The starting design was a 67-residue minibinder modelled against the UPF0102 protein H0V00_01605 from the Terrabacteria group, which it met through several β-strands and nearby loops. All structures and outcomes described here came from computation, and none was measured in the laboratory.

Target sequence: MTRTARQGLGAAGERLARRHLEEQGFTFLAANWRYAGGELDLVMRDGDVLIFVEVKTRRGERLGAAEESLTPVQAGRLLRAAQLFLAARPEFADTFWRIDLMAITLGPSGAVSRLTHIPNAVQSP

Starting design: MERDREILAEAARRYPGRVRARSRGRELTYTPAEILAAQQPRVRLRAGGLVVHFLLPRGHVVEAIIP

The two are predicted to dock like this:
């Protein structure tokens, strides 16, 4: 897969993840947030809880265990990025927060073939 | 916060039994030691005890009162 195709796939997955979460009643705060070496795909809100969403997207017929889980390295990166976001946004100092994983498989047409949402995929301190 | 966990650690020593908690209208029970181990515990002192909020593994916020 080319670099441009990979960038397009990720962007499509993030748009679909955002739409799905908005349909579930979440509100959108930010996408593709980058600051001080931290990166967050999607930042949403579910009532009083701030949700940092990692989006893993691929083409194919099914998701594997790797796409539906986070390695310790991935989890550490997300925790650091979440903490940077919170430090940069003092309005959220007293807000509960969590990190979710969304795994999306796209079919040949670009439609969602499978979507898995794992709430609280990374334990916060 | 570090202060919140310090307060909970003392409460867990004083009150080892289970306390009532609520999440989205459901009634649950926890020991203060279990609450101390939870994600993001926040403690406020109120008349009648400590009011604690914390995050469940499934990502929902819970309120408990420790006498």
């Amino acid at each position: 897969m080319t670099r441009t195709a990979r960038q397009g796939l990720g962007a499509a997955g993030e748009r679909l993840a955002r739409r799905h979460l908005e349909e579930q009643g979440f509100t959108f705060l930010a996408a593709n947030w980058r600051y001080a070496g931290g990166e967050l795909d999607l930042v949403m809100r579910d009532g009083d809880v701030l949700i940092f969403v990692e989006v893993k997207t691929r083409r194919g017929e099914r998701l594997g265990a790797a796409e539906e889980s986070l390695t310790p390295v991935q989890a550490g990166r997300l925790l650091r990025a979440a903490q940077l976001f919170l430090a940069a946004r003092p309005e959220f100092a007293d807000t509960f927060w969590r990190i979710d994983l969304m795994a999306i498989t796209l079919g040949p047409s670009g439609a969602v073939s499978r979507l898995t949402h794992i709430p609280n995929a990374v334990q916060s301190p | 916060m570090e202060r919140d966990r310090e307060i909970l650690a003392e409460a867990a020593r004083r009150y080892p039994g289970r306390v009532r908690a609520r999440s989205r209208g459901r009634e649950l029970t926890y020991t203060p030691a279990e609450i101390l181990a939870a994600q993001q515990p926040r403690v406020r002192l109120r008349a009648g005890g400590l009011v604690v909020h914390f995050l469940l593994p499934r990502g929902h916020v819970v309120e408990a009162i420790i006498p």

The binder's Gln40 lay against target Phe96 and Trp97, hydrogen-bonded to Ser124 and the Trp97 backbone, and made a main-chain hydrogen bond with Pro125. Binder Gln39 bonded to target Asn120 and Ser124 and rested on Gln123. Binder Arg42, His53 and Val61 gathered around target Phe96, with Arg42 also bonding to the backbone of target Asp94. Further backbone hydrogen bonds joined binder Leu56 and Pro57 to target Asn120, and binder Gly59 to target Arg98. Each variant was made from, and compared with, the best design so far, termed the working design.

## Variant 1

F54P/L55Y/R58Q scored far below the starting design. The original residues had only grazed the target, Phe54 and Leu55 around its Phe96 and Arg58 at its Pro119, yet the variant could not be placed reliably. Proline lacks the amide hydrogen used in strand pairing, so damage to the binder's sheet was one possible cause.

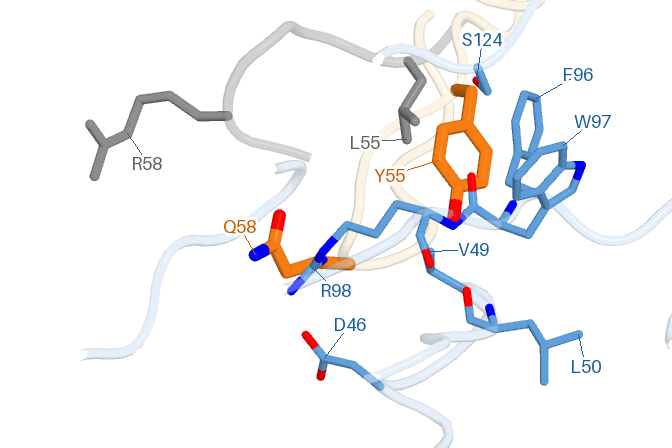
L55Y and R58Q on the earlier pose near target Val49, Phe96 and Arg98, with old side chains gray, new ones orange and target residues blue. Only one of the repeated predictions is pictured each time, with dashes for its possible hydrogen bonds; the text goes by what most predictions agree on, which may be fewer bonds.

## Variant 2

Q40I/R42W/L55S was a much poorer predicted binder, and its position on the target was uncertain. Isoleucine cannot form the side-chain hydrogen bonds available to binder Gln40 near target Trp97 and Ser124, while tryptophan replaced the flexible arginine that had reached target Asp94. Either change could have contributed, as could the small, polar serine in the strand.

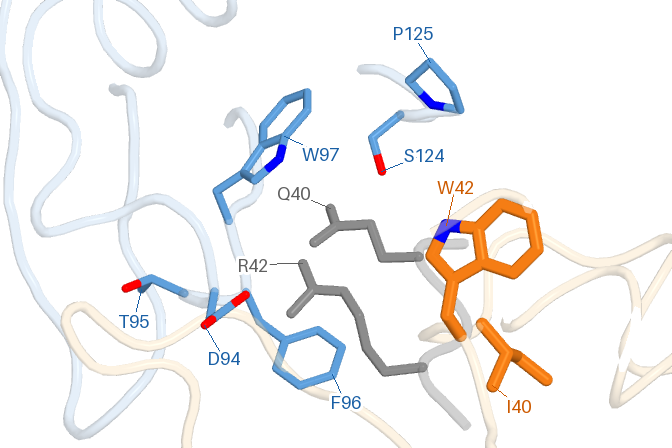
Q40I and R42W on the earlier pose, beside target Asp94, Phe96, Trp97 and Ser124.

## Variant 3

Q39N/R42F ranked far worse. No dependable complex emerged, so any explanation rested on the old contacts. Asparagine keeps the amide of binder Gln39 but may have been too short to reach target Asn120 and Ser124, and a phenylalanine side chain has no donor for the backbone of target Asp94.

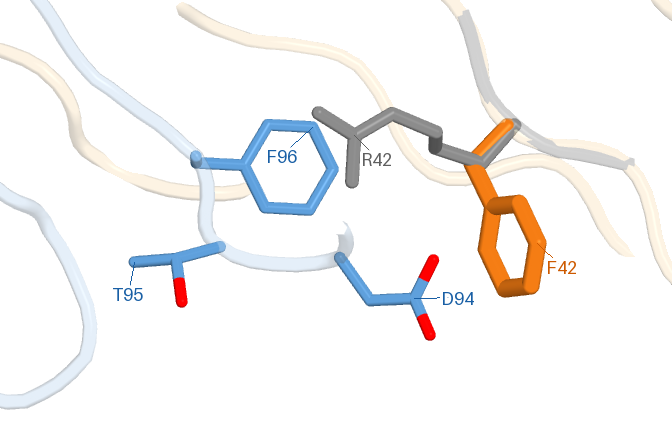
R42F on the earlier pose, with target Asp94, Thr95 and Phe96.

## Variant 4

With Q39M/P57L/R58N, the binder scored below the starting design and had no well-defined placement. Methionine resembles glutamine in length but lacks the amide suited to target Asn120 and Ser124. The other swaps may also have disturbed the binder loop that bonded to Asn120.

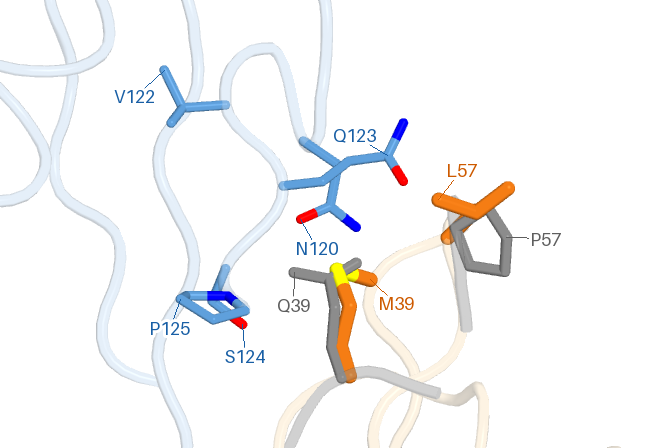
Q39M and P57L near target Asn120, Gln123 and Ser124.

## Variant 5

R5V/Q40W/P57Y gave a far poorer predicted binder, for which no reliable arrangement was found. Binder Arg5 had merely brushed target Pro125, whereas Gln40 had fitted closely against target Phe96, Trp97 and Ser124. A bulky indole may have crowded that site, although its effect could not be separated from those of the other swaps.

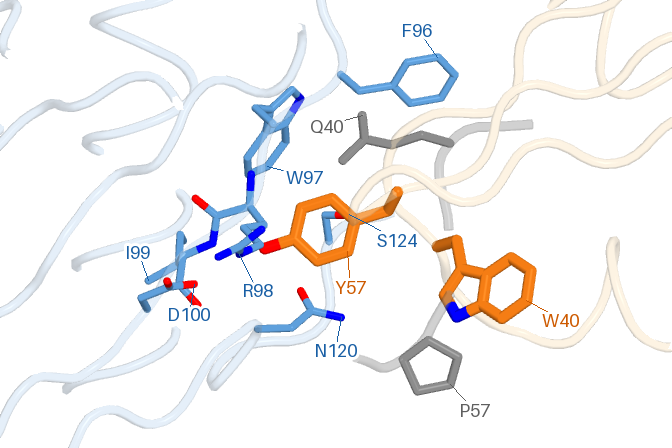
Q40W and P57Y on the earlier pose, near target Phe96, Trp97, Asn120 and Ser124.

## Variant 6

H53V/F54Y ranked worse than the starting design. Binder His53 had rested against target Phe96, which the neighbouring Phe54 only skimmed. The variant's docking was uncertain, perhaps because the shorter valine covered less of the target's ring or because the added hydroxyl suited the binder's fold poorly.

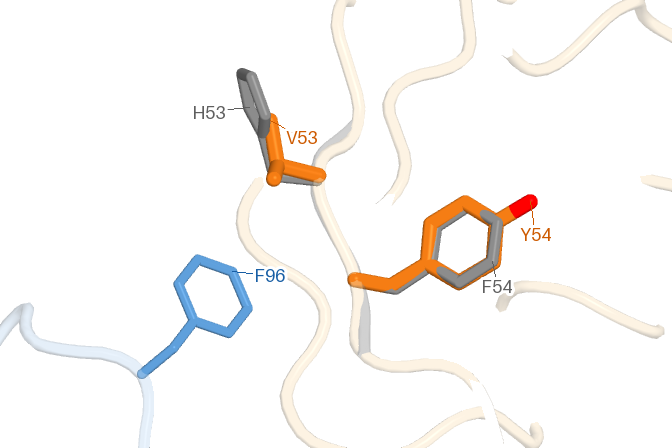
H53V and F54Y beside target Phe96.

## Variant 7

V51R/H53R scored above the starting design and became the working design. Binder Arg53 lay against target Phe96 as histidine had, and position 51 made no lasting target contact before or after. Arginine can cover an aromatic ring while offering positive charge to an acidic neighbour such as target Asp48. This may have helped, but neither swap was tested alone.

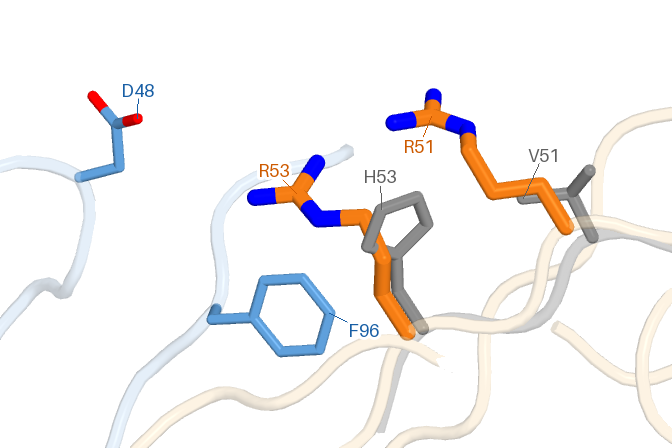
H53R and V51R with target Asp48 and Phe96.

## Variant 8

Q40K/L56F/P57N ranked far worse than the working design, leaving the binding mode unresolved. Unlike the amide of binder Gln40, a lysine side chain cannot accept a hydrogen bond, and its charge may have fitted poorly beside target Trp97 and Ser124. The accompanying swaps altered residues that had made backbone bonds with target Asn120.

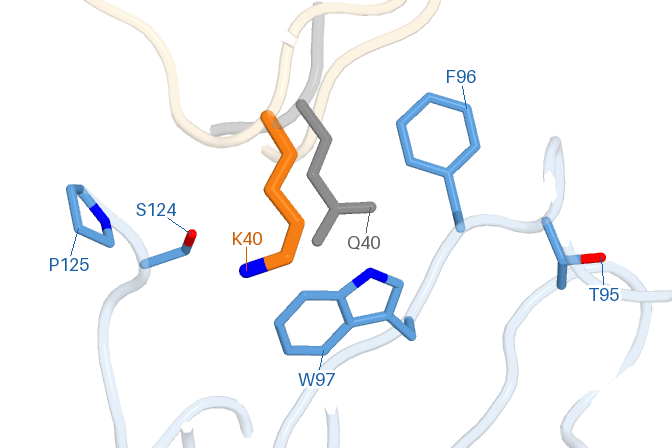
Q40K among target Phe96, Trp97, Ser124 and Pro125.

## Variant 9

A9R/R46V/L56I was a better predicted binder, and all three swaps were carried forward. Binder Ile56 kept leucine's backbone bond to target Asn120, while positions 9 and 46 still had no persistent target contact. The contacts did not explain the gain, although β-branched isoleucine generally suits a strand.

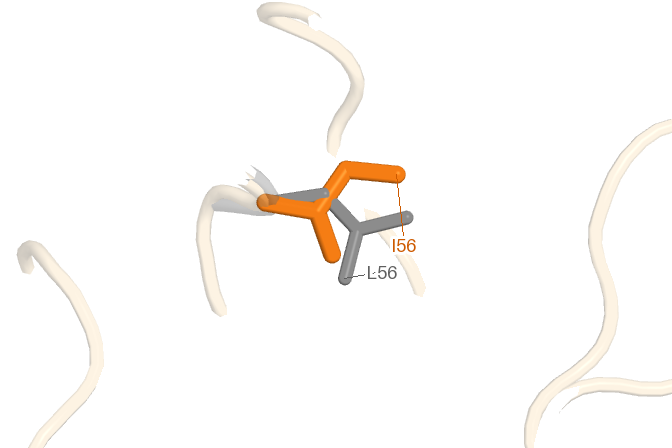
L56I, with no target residue near enough to be drawn.

## Variant 10

Q39T/P57H/G59Q scored far below the working design and could not be positioned with confidence. Threonine probably lacked the reach of binder Gln39 towards target Asn120 and Ser124. Adding a side chain at binder Gly59 may also have obstructed its backbone bond with target Arg98.

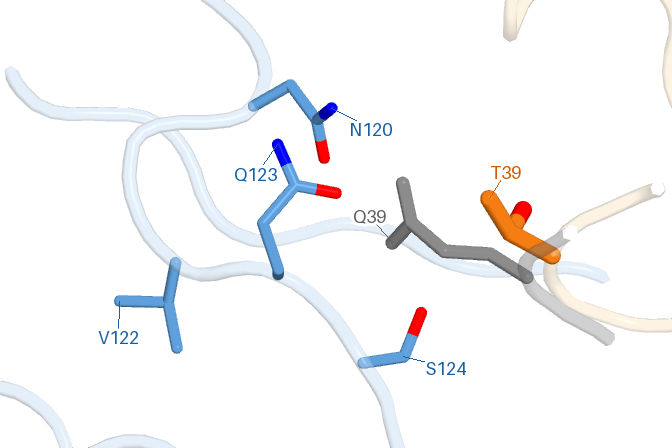
Q39T beside target Asn120, Val122, Gln123 and Ser124.

## Variant 11

A37R/P57R/V62A ranked better and became the new working design. Binder Arg57 preserved the backbone bond to target Asn120, and positions 37 and 62 did not steadily engage the target in either form. The unchanged binder Leu55, however, now settled against target Phe96. This suggested a small adjustment of the strand, which could not be assigned to any one swap.

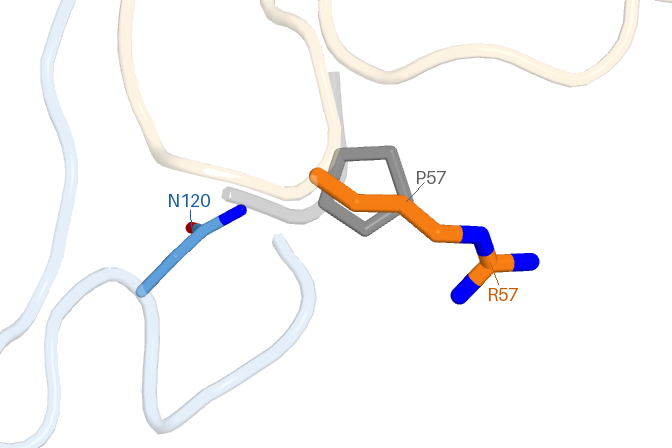
P57R next to target Asn120.

## Variant 12

I56D/R58D/V61A produced a much poorer predicted binder. The backbone bonds from binder positions 56 and 57 to target Asn120 disappeared, as did that between binder Gln40 and target Pro125. Binder Ala61 still met target Phe96, and Asp58 only grazed target Arg98. Aspartate is a poor strand former and may have unsettled the segment facing Asn120.

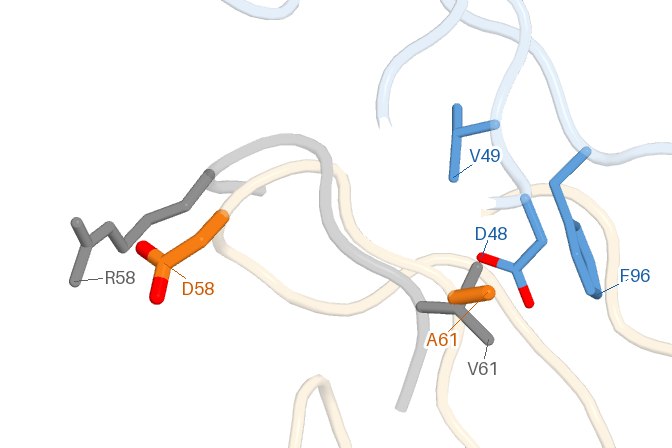
V61A and R58D with target Asp48, Val49 and Phe96.

## Variant 13

Q40S/R42N scored far below the working design, with no trustworthy placement. Both replacements were polar but shorter than the residues that had reached target Trp97, Ser124 and Asp94 and flanked Phe96. Polarity without sufficient length therefore appeared inadequate at one or both positions.

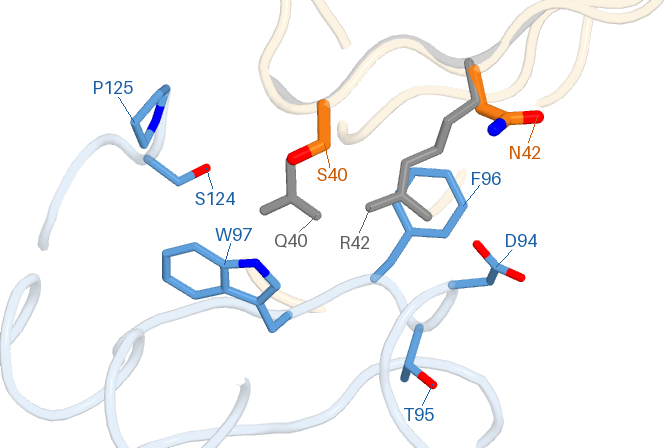
Q40S and R42N on the earlier pose, near target Asp94, Phe96, Trp97 and Ser124.

## Variant 14

R51V/R53H/V61P ranked far worse. In the working design, binder Arg53 by now formed a salt bridge with target Asp48, whereas histidine retained only the contact with target Phe96. Binder Pro61 lost valine's hold on that ring, the pose shifted, and binder Gln40 lost its backbone bond with target Pro125. Both the missing charge and a proline within a strand plausibly contributed.

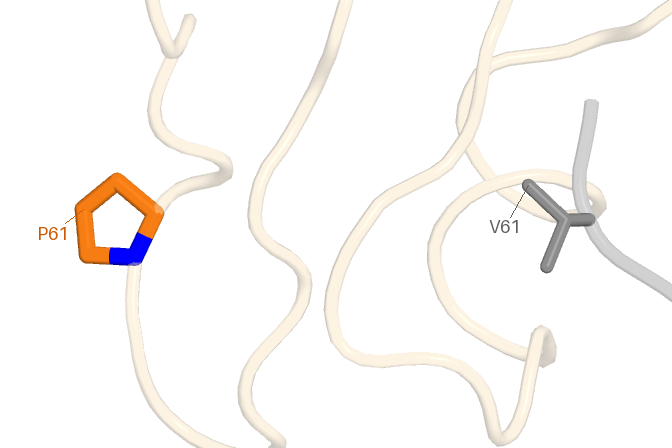
V61P with the old binder laid onto the new pose and no target residue near enough to be drawn.

## Variant 15

I56K/R57F/V61A was a far poorer predicted binder. Binder Lys56 lost the backbone bond to target Asn120, although Phe57 kept its own and Ala61 remained against target Phe96. These modest changes only partly explained so large a drop. As in variant 12, a charge at position 56 coincided with less hydrophobic surface at position 61.

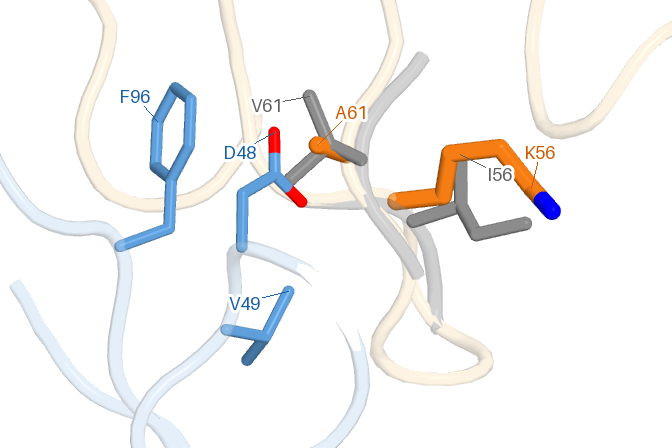
V61A and I56K with target Asp48, Val49 and Phe96.

## Variant 16

Q40R/G59L scored far below the working design, and no convincing complex was obtained. Both swaps added bulk where the chains had approached closely. Arginine may have overfilled the site beside target Trp97 and Ser124, while leucine may have held the binder away from target Arg98.

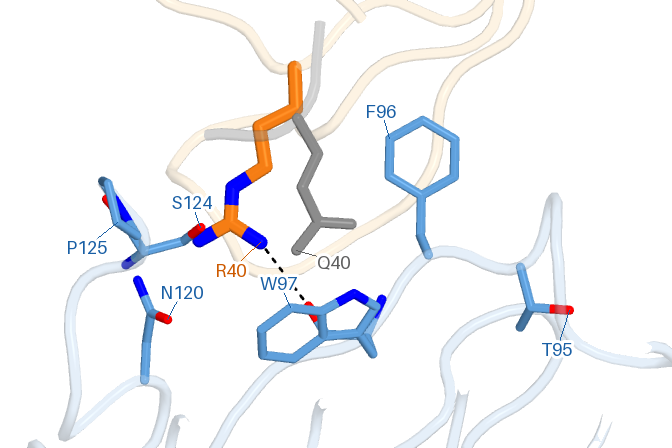
Q40R among target Phe96, Trp97, Asn120 and Ser124.

## Variant 17

With Q40E/F54R/L55M, the design ranked far worse and its orientation became uncertain. Glutamate has glutamine's shape but lacks its side-chain donor, which probably mattered for the bond to the target's Trp97 backbone. The other swaps changed hydrophobic strand residues near target Phe96 and could have shared responsibility.

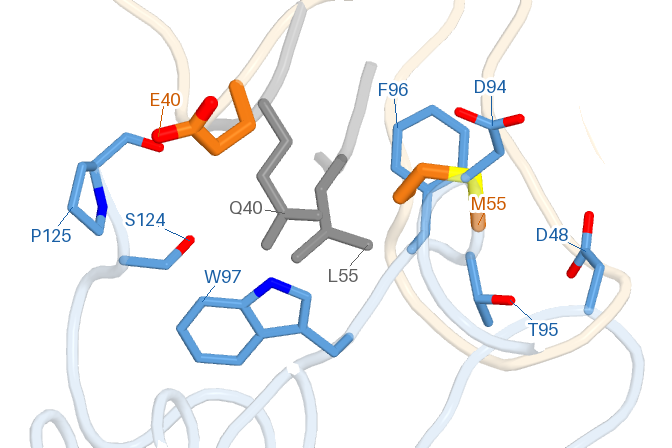
Q40E and L55M on the earlier pose, near target Asp48, Phe96, Trp97 and Ser124.

## Variant 18

F54I/L55F/R57H scored far below the working design. Binder Phe55 reached target Val49 and Arg98 as well as Phe96, while position 54 stayed marginal. However, binder His57 lost the backbone bond to target Asn120, binder Gln39 lost its contacts with Asn120 and Gln123, and binder Arg42 no longer bonded to target Asp94. The larger ring at position 55 may have gained local packing at the expense of the surrounding fit.

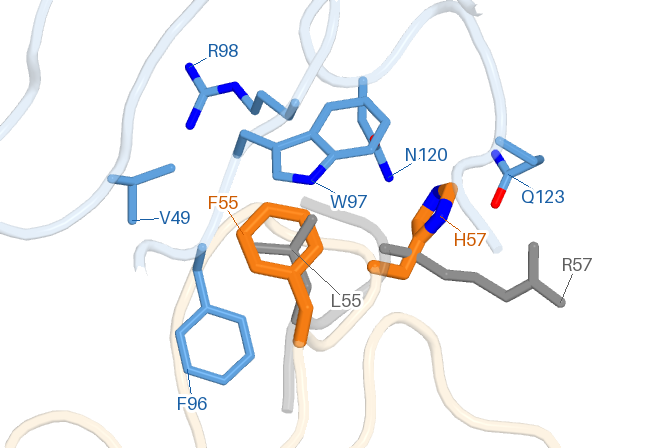
L55F and R57H with target Val49, Phe96, Arg98 and Asn120.

## The final design and the target's preferences

The best design was variant 11, which carried A9R/A37R/R46V/V51R/H53R/L56I/P57R/V62A. It ranked far better than the starting design, and its interface was predicted with confidence.

Final design: MERDREILREAARRYPGRVRARSRGRELTYTPAEILRAQQPRVRLVAGGLRVRFLIRRGHVAEAIIP

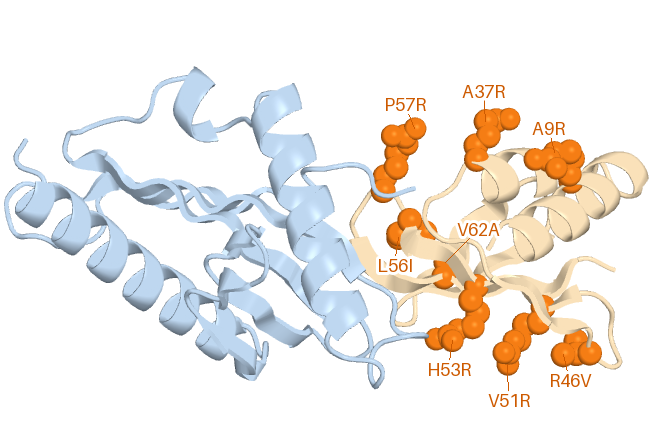
The whole final complex, with the target pale blue, the binder pale orange and side chains that differ from the start as orange spheres.

Because swaps were always combined, preferences at single positions remained inferences. The predictions favored a binder that surrounded target Phe96 while hydrogen-bonding to the Asn120–Pro125 tail. Glutamine at binder positions 39 and 40 supplied neutral amides of suitable reach, and Arg42 supplied a long donor for the backbone of target Asp94. Every variant that replaced one of these ranked worse. Beside Phe96, the favored binder residues were the medium-sized aliphatic Leu55 and Val61, together with Arg53, which also paired with target Asp48. The unchanged binder Arg24 formed a further salt bridge with target Asp46 in the final model.

The backbone bonds to target Asn120 and Arg98 were best served by a binder with hydrophobic Ile56, Arg57 in the loop and no side chain at Gly59. The predictions disfavored variants that placed proline in the contacting strands, charge at position 56, an aromatic ring at 55, bulk at 59 or alanine at 61, and those that gained packing while losing the surrounding hydrogen bonds.